# Designing a minibinder against a DUF1320 domain-containing protein

The target was a DUF1320 domain-containing protein from Moraxellaceae.

Target sequence: MSTYATIESMITRFGKEDLVEITDTEVPYTGEINESKLQAAIVSANSEVDAYLAKQMNVPTVLGSPFVQMMACDVARYHVALGNARVSERDEKRYDLAVKNLKAVNDGKIGIGASTNEVNAAPSINLAQMTSGRPSVFGNGLY

Starting binder sequence: SLEKLIELLIASIENLVLSEGEAYEEEGEEIVEKLRSGNYTDEEVLSLLDAFKDISSYEGFVEEAKEVVEAIRRARQ

Backbone model:
């Protein structure tokens, strides 16, 4: 099973204070992230994402992409909210968009690997090497 | 392919707009419509992405999206 969301990526996406607020929900409050609750939601989310990406099981560039990781984090946050019985409208919209995007990745409609494998691996279209130029801010070689 | 790269960019912008809320709602919808119609400039998309780069939770994602814009431009040459 691939690892998509992690405690670290959840902190990066939502911030520690937000994660404390949604996981440290039982008295006495610790003021820290409840990692047991968060990790349980992450495990559920990563299993759900695996199911959505069944057609991409052997495509590491898709499974390891930052885009997939962000969508998995949104799914994990939704699972935390479900466990609290307090699902906001924004939580639902974010989850629905994440699921839609993961299914689109699975069907090949969203081309994650194409940004790194197809175009960057096709140096024949890299005109920046033919002239000197150095560097405009749009360093695309149209200098 | 170029079509799939454009879909990645659209999905990225939709996510950023939903996450950032009202500040970019109108601009985000306009850029998505332009991307779907093909009526856009690279500078329009890059300017929106630069507006998000100070939000640390999206910094790496914004940089990946800029690479997609560069790839789209190279694919059109």
């Amino acid at each position: 099973m691939s690892t998509y969301a992690t405690i670290e990526s959840m902190i990066t996406r939502f911030g520690k204070e937000d994660l404390v607020e949604i996981t440290d929900t039982e008295v006495p409050y610790t003021g820290e992230i409840n990692e047991s609750k968060l990790q349980a939601a992450i495990v559920s989310a990563n299993s759900e994402v695996d199911a959505y990406l069944a057609k991409q099981m052997n495509v590491p560039t898709v499974l390891g992409s930052p885009f997939v990781q962000m969508m998995a984090c949104d799914v994990a946050r939704y699972h935390v909210a479900l466990g609290n019985a307090r699902v906001s409208e924004r939580d639902e919209k974010r989850y629905d968009l994440a699921v839609k995007n993961l299914k689109a990745v699975n069907d090949g409609k969203i081309g994650i690997g194409a940004s790194t494998n197809e175009v960057n691996a096709a140096p024949s279209i890299n005109l920046a090497q033919m002239t000197s130029g150095r560097p405009s801010v749009f360093g695309n070689g149209l200098y | 392919s170029l079509e799939k790269l454009i879909e990645l960019l659209i999905a990225s912008i939709e996510n950023l707009v939903l996450s950032e809320g009202e500040a970019y709602e109108e601009e985000g919808e306009e850029i998505v419509e332009k991307l779907r119609s093909g009526n856009y400039t690279d500078e329009e998309v890059l300017s929106l992405l630069d507006a998000f780069k100070d939000i640390s939770s999206y910094e790496g994602f914004v940089e990946e999206a800029k690479e997609v814009v560069e790839a789209i431009r190279r694919a059109r040459q």

All structures and outcomes below were computed from predicted binding interfaces rather than measured.

## 1. Glu7→Asp

The binder change Glu7→Asp appeared detrimental to predicted binding. In the binder's first helix, Glu7 had rested against the target's loop residues Lys109 and Ile110. Aspartate keeps the charge but is one methylene shorter, so lost reach may have mattered, although the variant could not be placed reliably. The starting design remained the template.

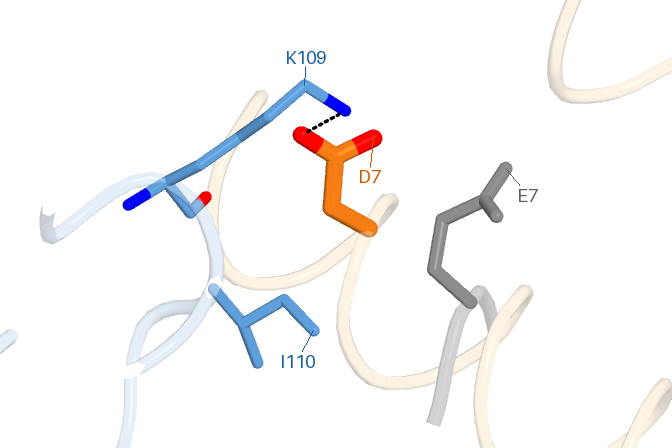
Glu7→Asp, with the old side chain in gray, the new one in orange, and target Lys109 and Ile110 in blue. Each close-up shows one of several predicted models, with close polar atoms joined by dashes; only those that persist from model to model count as bonds in the text.

## 2. Leu18→Trp

Variant Leu18→Trp was computed to be affinity-lowering. Leu18, also in helix 1, had lain against target Lys93 and Leu97 while its backbone hydrogen-bonded to target Arg90. No dependable pose emerged with tryptophan, whose rigid ring may have been too bulky there.

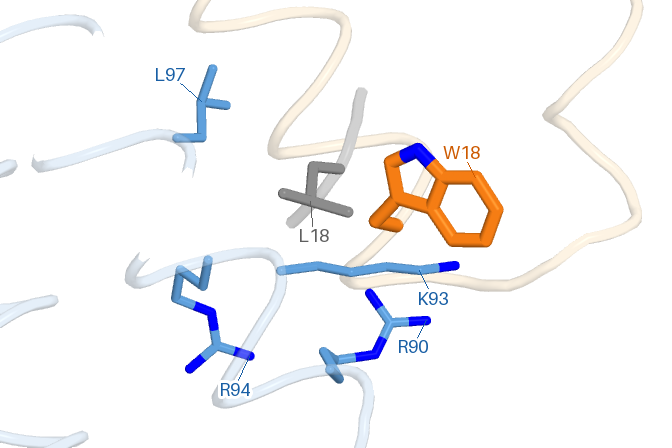
Leu18→Trp laid onto the template's pose, beside target Arg90, Lys93, Arg94 and Leu97.

## 3. Ala11→Val/Asn15→Val/Gly21→Trp

According to the structural model, Ala11→Val/Asn15→Val/Gly21→Trp decreased binding, and the binder's placement became uncertain. In helix 1, Ala11 had touched target Phe67, and Asn15 had hydrogen-bonded to target Arg13 and Asp74 while contacting Met71. The binder's loop residue Gly21 had only grazed target Arg90. Valine cannot form side-chain hydrogen bonds, a plausible cost at position 15, but the three effects could not be separated.

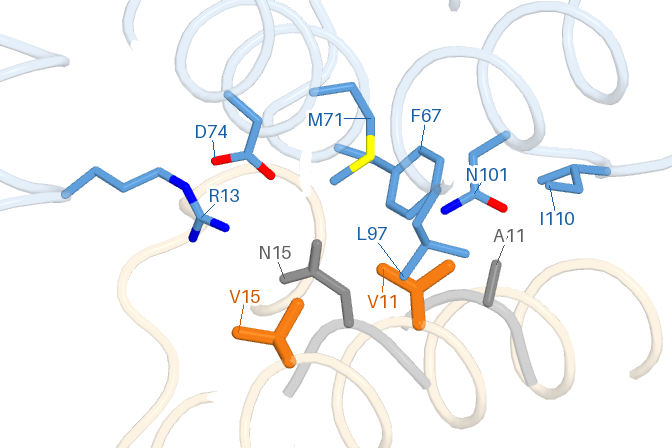
Asn15→Val and Ala11→Val laid onto the template's pose, near target Arg13, Phe67, Met71 and Asp74.

## 4. Ala11→Gln/Gly21→Glu/Ser57→Arg

With Ala11→Gln/Gly21→Glu/Ser57→Arg present, the binder's hold was expected to loosen. Glutamine may have crowded target Phe67, and arginine added positive charge where the binder's loop residue Ser57 had met target Arg13. With position 21 also altered and no trustworthy pose, both explanations stayed tentative.

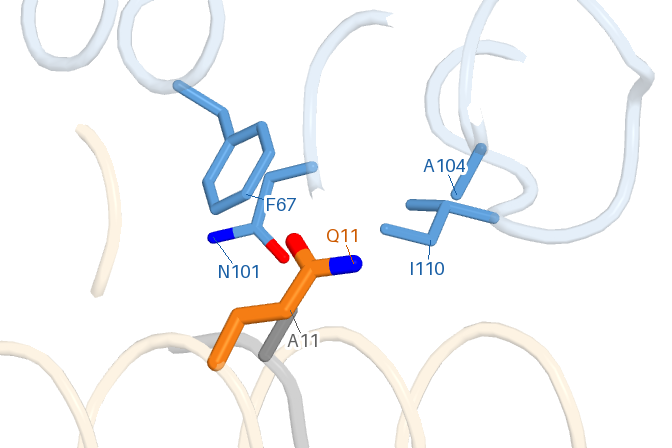
Ala11→Gln laid onto the template's pose, among target Phe67, Asn101, Ala104 and Ile110.

## 5. Ser1→Ala/Glu7→Val/Val68→Phe

Ser1→Ala/Glu7→Val/Val68→Phe appeared harmful to modelled binding and left the arrangement of the complex unclear. Neither the binder's terminal Ser1 nor Val68 in helix 4 had touched the target consistently. Short, branched valine at position 7 might have reached target Lys109 and Ile110 poorly, but Phe68 could also have disturbed the binder's fold.

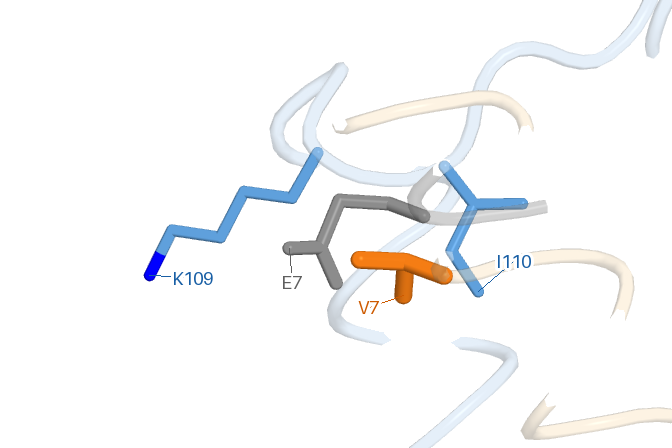
Glu7→Val beside target Lys109 and Ile110.

## 6. Lys4→Asp

Variant Lys4→Asp was classed as lowering predicted affinity. Lys4, early in helix 1, had nestled against target Gly111, and the two shared a backbone hydrogen bond. Aspartate could in principle keep that bond, so its shorter reach or reversed charge may have been responsible, though no reliable pose was available to show it.

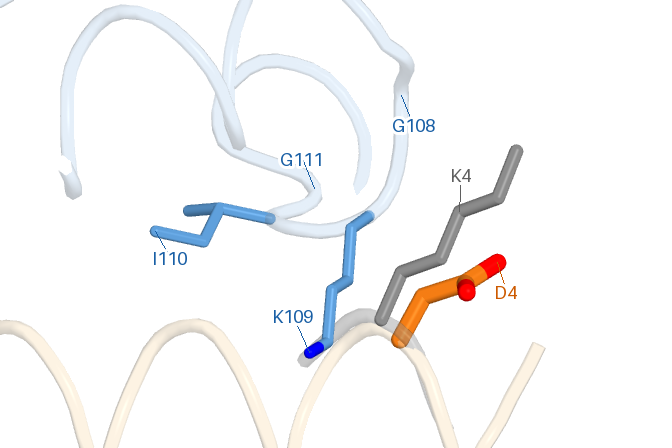
Lys4→Asp laid onto the template's pose, along target Gly108 to Gly111.

## 7. Glu70→His

In the structural model, Glu70→His left binding essentially unaffected. Neither residue at this helix 4 position made lasting contact with the target. The pose shifted and binder Ser19 gained a backbone hydrogen bond to target Arg90, without evident benefit. The change was not kept.

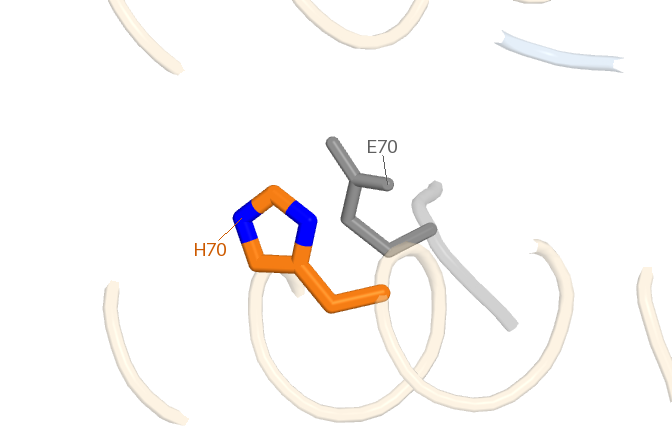
Glu70→His with the template laid onto the new pose and no target residue close enough to draw.

## 8. Leu5→Val

With Leu5→Val in place, the binder's grip was predicted to stay about the same. Leu5 in helix 1 had merely brushed target Val119, so valine probably had little to lose. In a shifted pose, binder Lys4 hydrogen-bonded to the backbone of target Gly108, and binder Ile31 met target Phe138. The template stayed as it was.

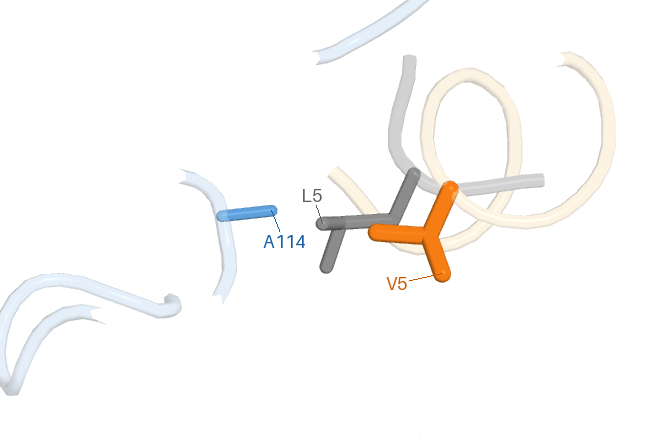
Leu5→Val near target Ala114, with the template laid onto the new pose.

## 9. Ala11→Leu

Ala11→Leu appeared unfavorable for computed binding, and the variant found no well-defined position on the target. Valine and glutamine had been tried here only alongside other changes. This isolated result suggested that the space beside target Phe67 suited a methyl group and that a larger side chain was a liability, even a hydrophobic one.

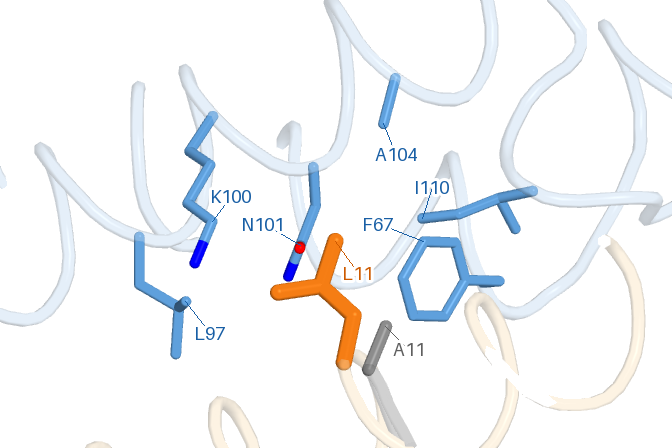
Ala11→Leu laid onto the template's pose, among target Phe67, Leu97, Asn101 and Ile110.

## 10. Ser12→Met

Variant Ser12→Met was predicted to be strongly affinity-enhancing. Ser12 in helix 1 had scarcely reached target Phe67, whereas methionine packed against it. A flexible, nonpolar side chain can mold itself to an aromatic ring, and methionine also favors helices more than serine does; both properties may have helped. The pose shifted, and binder Ser57 gained a hydrogen bond to the backbone of target Arg13. This variant became the template.

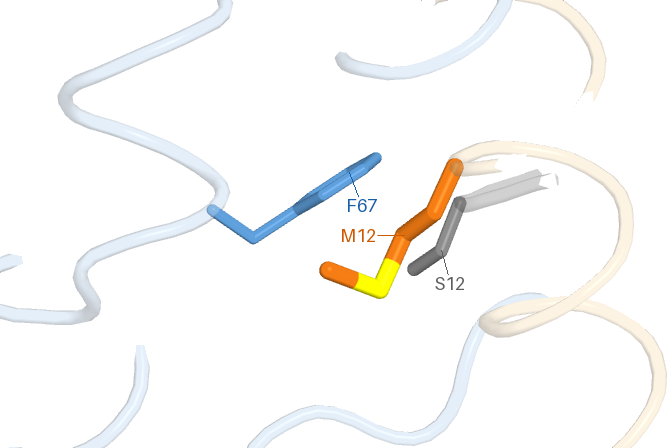
Ser12→Met beside target Phe67.

## 11. Glu7→Gln/Tyr58→Asp/Glu64→Phe

According to the model, Glu7→Gln/Tyr58→Asp/Glu64→Phe increased binding. Gln7, as long as glutamate but neutral, stayed against target Ile110. In the binder's loop, Tyr58 had leaned on target Arg13, while Asp58 met target Thr12 and Met70. Position 64 in helix 4 contacted target Pro66 before and after.

Elsewhere, binder Leu8 reached target Ile112, binder Ser57 hydrogen-bonded to the backbone of target Thr12, and binder Arg36 no longer lay near the like charge of target Lys100. No single change could be credited, and all three entered the template.

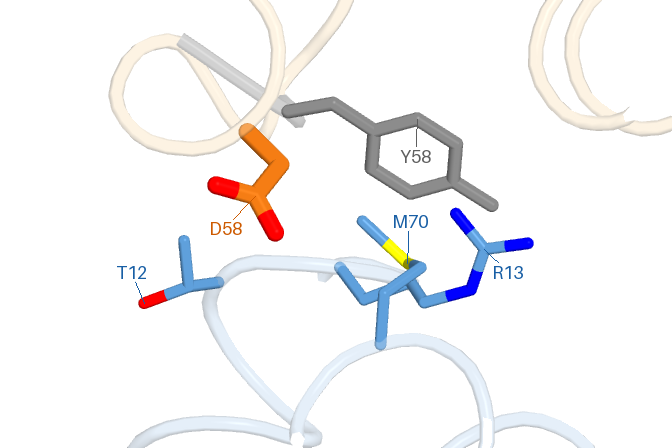
Tyr58→Asp near target Thr12, Arg13 and Met70, with the previous template laid onto the new pose.

## 12. Leu8→Trp/Leu18→Asp/Arg74→Tyr

Once Leu8→Trp/Leu18→Asp/Arg74→Tyr was introduced, the predicted hold loosened greatly, and no convincing pose remained. Leu8 in helix 1 had sat among target Phe67, Ile110 and Ile112, and binder Leu18 against target Lys93, Arg94 and Leu97. Arg74 in helix 4 had only skimmed target Phe138. Tryptophan may have overfilled the first patch, and aspartate may have sacrificed nonpolar packing at the second despite the positive charges there, but neither effect was isolated.

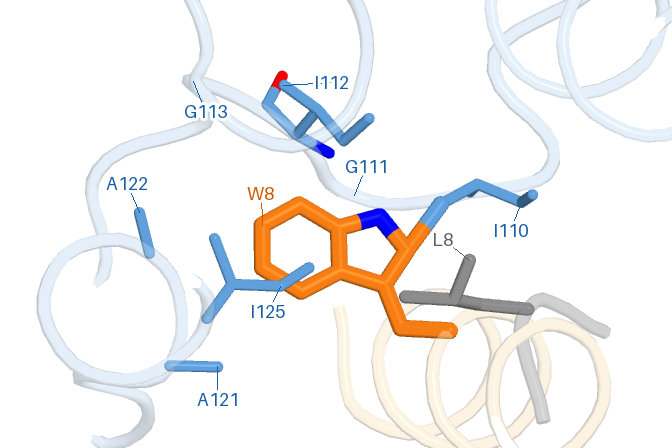
Leu8→Trp near target Ile110, Gly111, Ile112 and Ile125.

## 13. Phe64→Glu

The reversion Phe64→Glu appeared beneficial to predicted binding. Both residues touched target Pro66, so that contact did not explain the gain. As the pose shifted, binder Ser57 lost its bond to target Thr12, and binder Asp58 left target Thr12 and Met70 for Arg13, where pairing of opposite charges may have helped.

This variant became the template. Its success implied that the gain in variant 11 had come from Gln7, Asp58 or both.

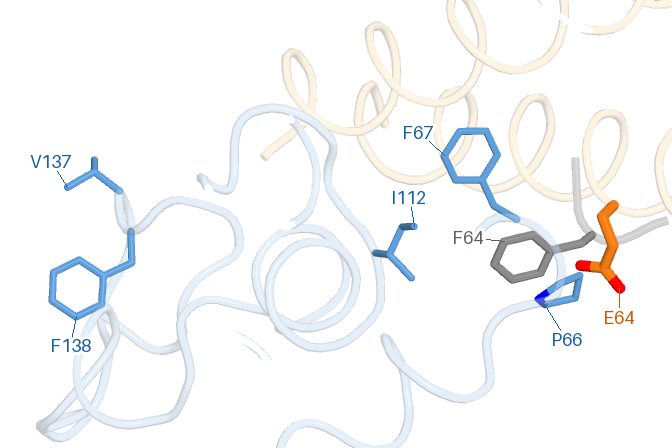
Phe64→Glu near target Pro66, Phe67, Ile112 and Phe138.

## 14. Lys4→Gln

Variant Lys4→Gln was modelled as affinity-lowering. Glutamine preserved the hydrogen bonds to the backbones of target Gly108 and Gly111, but its packing moved from Gly108 to Gly111 as the pose shifted. These small differences hardly explained the loss. Together with the aspartate result, it suggested that lysine's length or positive charge mattered.

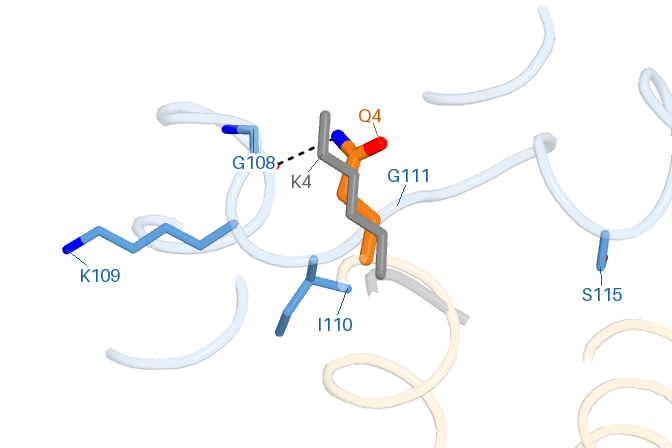
Lys4→Gln beside target Gly108, Lys109, Ile110 and Gly111.

## 15. Ile31→Leu

The model indicated that Ile31→Leu left binding about the same. Neither isomer engaged the target steadily from this site in helix 2, which probably explained the tolerance. The template retained isoleucine.

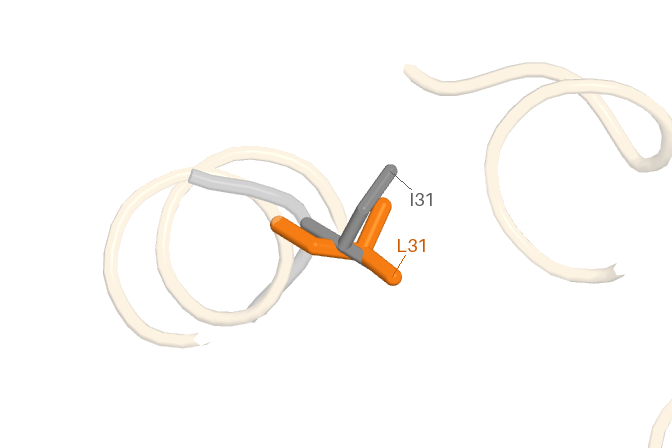
Ile31→Leu, with no target residue close enough to draw.

## 16. Asp58→Pro

With Asp58→Pro present, the binder's hold was expected to loosen sharply. Asp58 had formed a salt bridge with target Arg13, whereas uncharged proline settled against target Gln69 and Met70. In the altered pose, binder Asn15 lost its hydrogen bonds to target Arg13 and Asp74, and binder Ser57 lost its bond to the Arg13 backbone.

Asn15 now touched target Met70 and Leu97, and binder Ser56 gained a backbone hydrogen bond to target Arg13, but these apparently could not replace the polar network. The change was discarded.

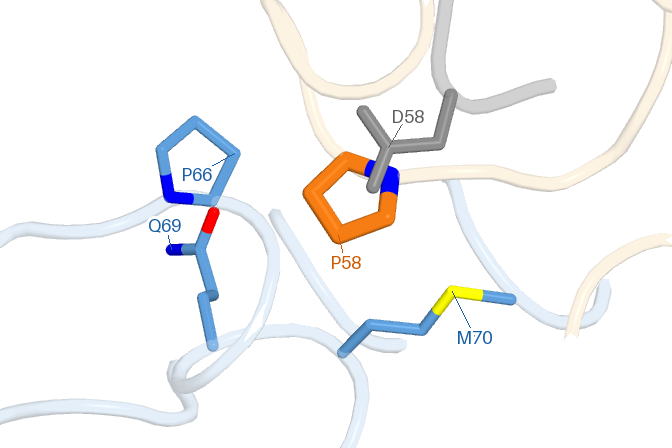
Asp58→Pro near target Pro66, Gln69 and Met70, with the template laid onto the new pose.

## The resulting design

The best design was variant 13, carrying Glu7→Gln/Ser12→Met/Tyr58→Asp. Its predicted binding was far better than that of the starting design, and its interface was modelled with confidence.

Final binder sequence: SLEKLIQLLIAMIENLVLSEGEAYEEEGEEIVEKLRSGNYTDEEVLSLLDAFKDISSDEGFVEEAKEVVEAIRRARQ

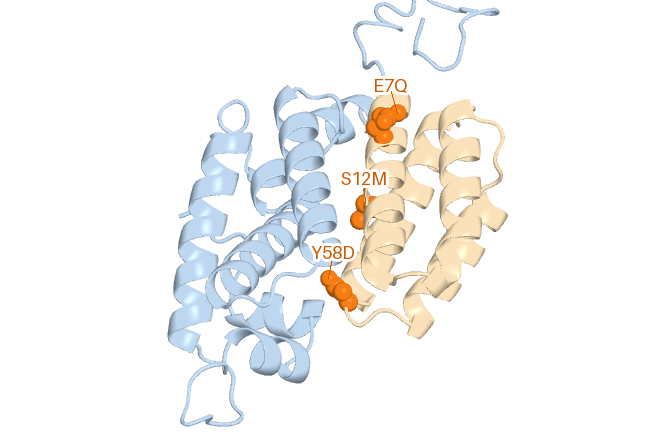
The final complex, with the target in pale blue, the binder in pale orange, and side chains that differ from the start as orange spheres.

## What the target wanted from a binder

The predictions favored a closely fitted nonpolar surface around target Phe67. On the binder, this meant a flexible hydrophobic side chain at position 12 and a small one at 11, supported by Leu8 and by Phe61, which was never varied and also covered target Met70 and Met71. A medium-sized aliphatic residue at binder position 18 suited the patch at target Lys93 and Leu97.

Around target Arg13, they favored hydrogen bonds from binder Asn15 and Ser57 and a carboxylate at position 58. Along the target loop from Gly108 to Ile112, they favored lysine at binder position 4 and a polar side chain of glutamine's length at 7. Beside target Pro66, glutamate served better than phenylalanine at binder position 64.

The changes to avoid were added bulk at 11 or 18, shortening at 7, loss of lysine at 4, and proline at 58. Those tried at the peripheral positions 5, 31 and 70 made little predicted difference.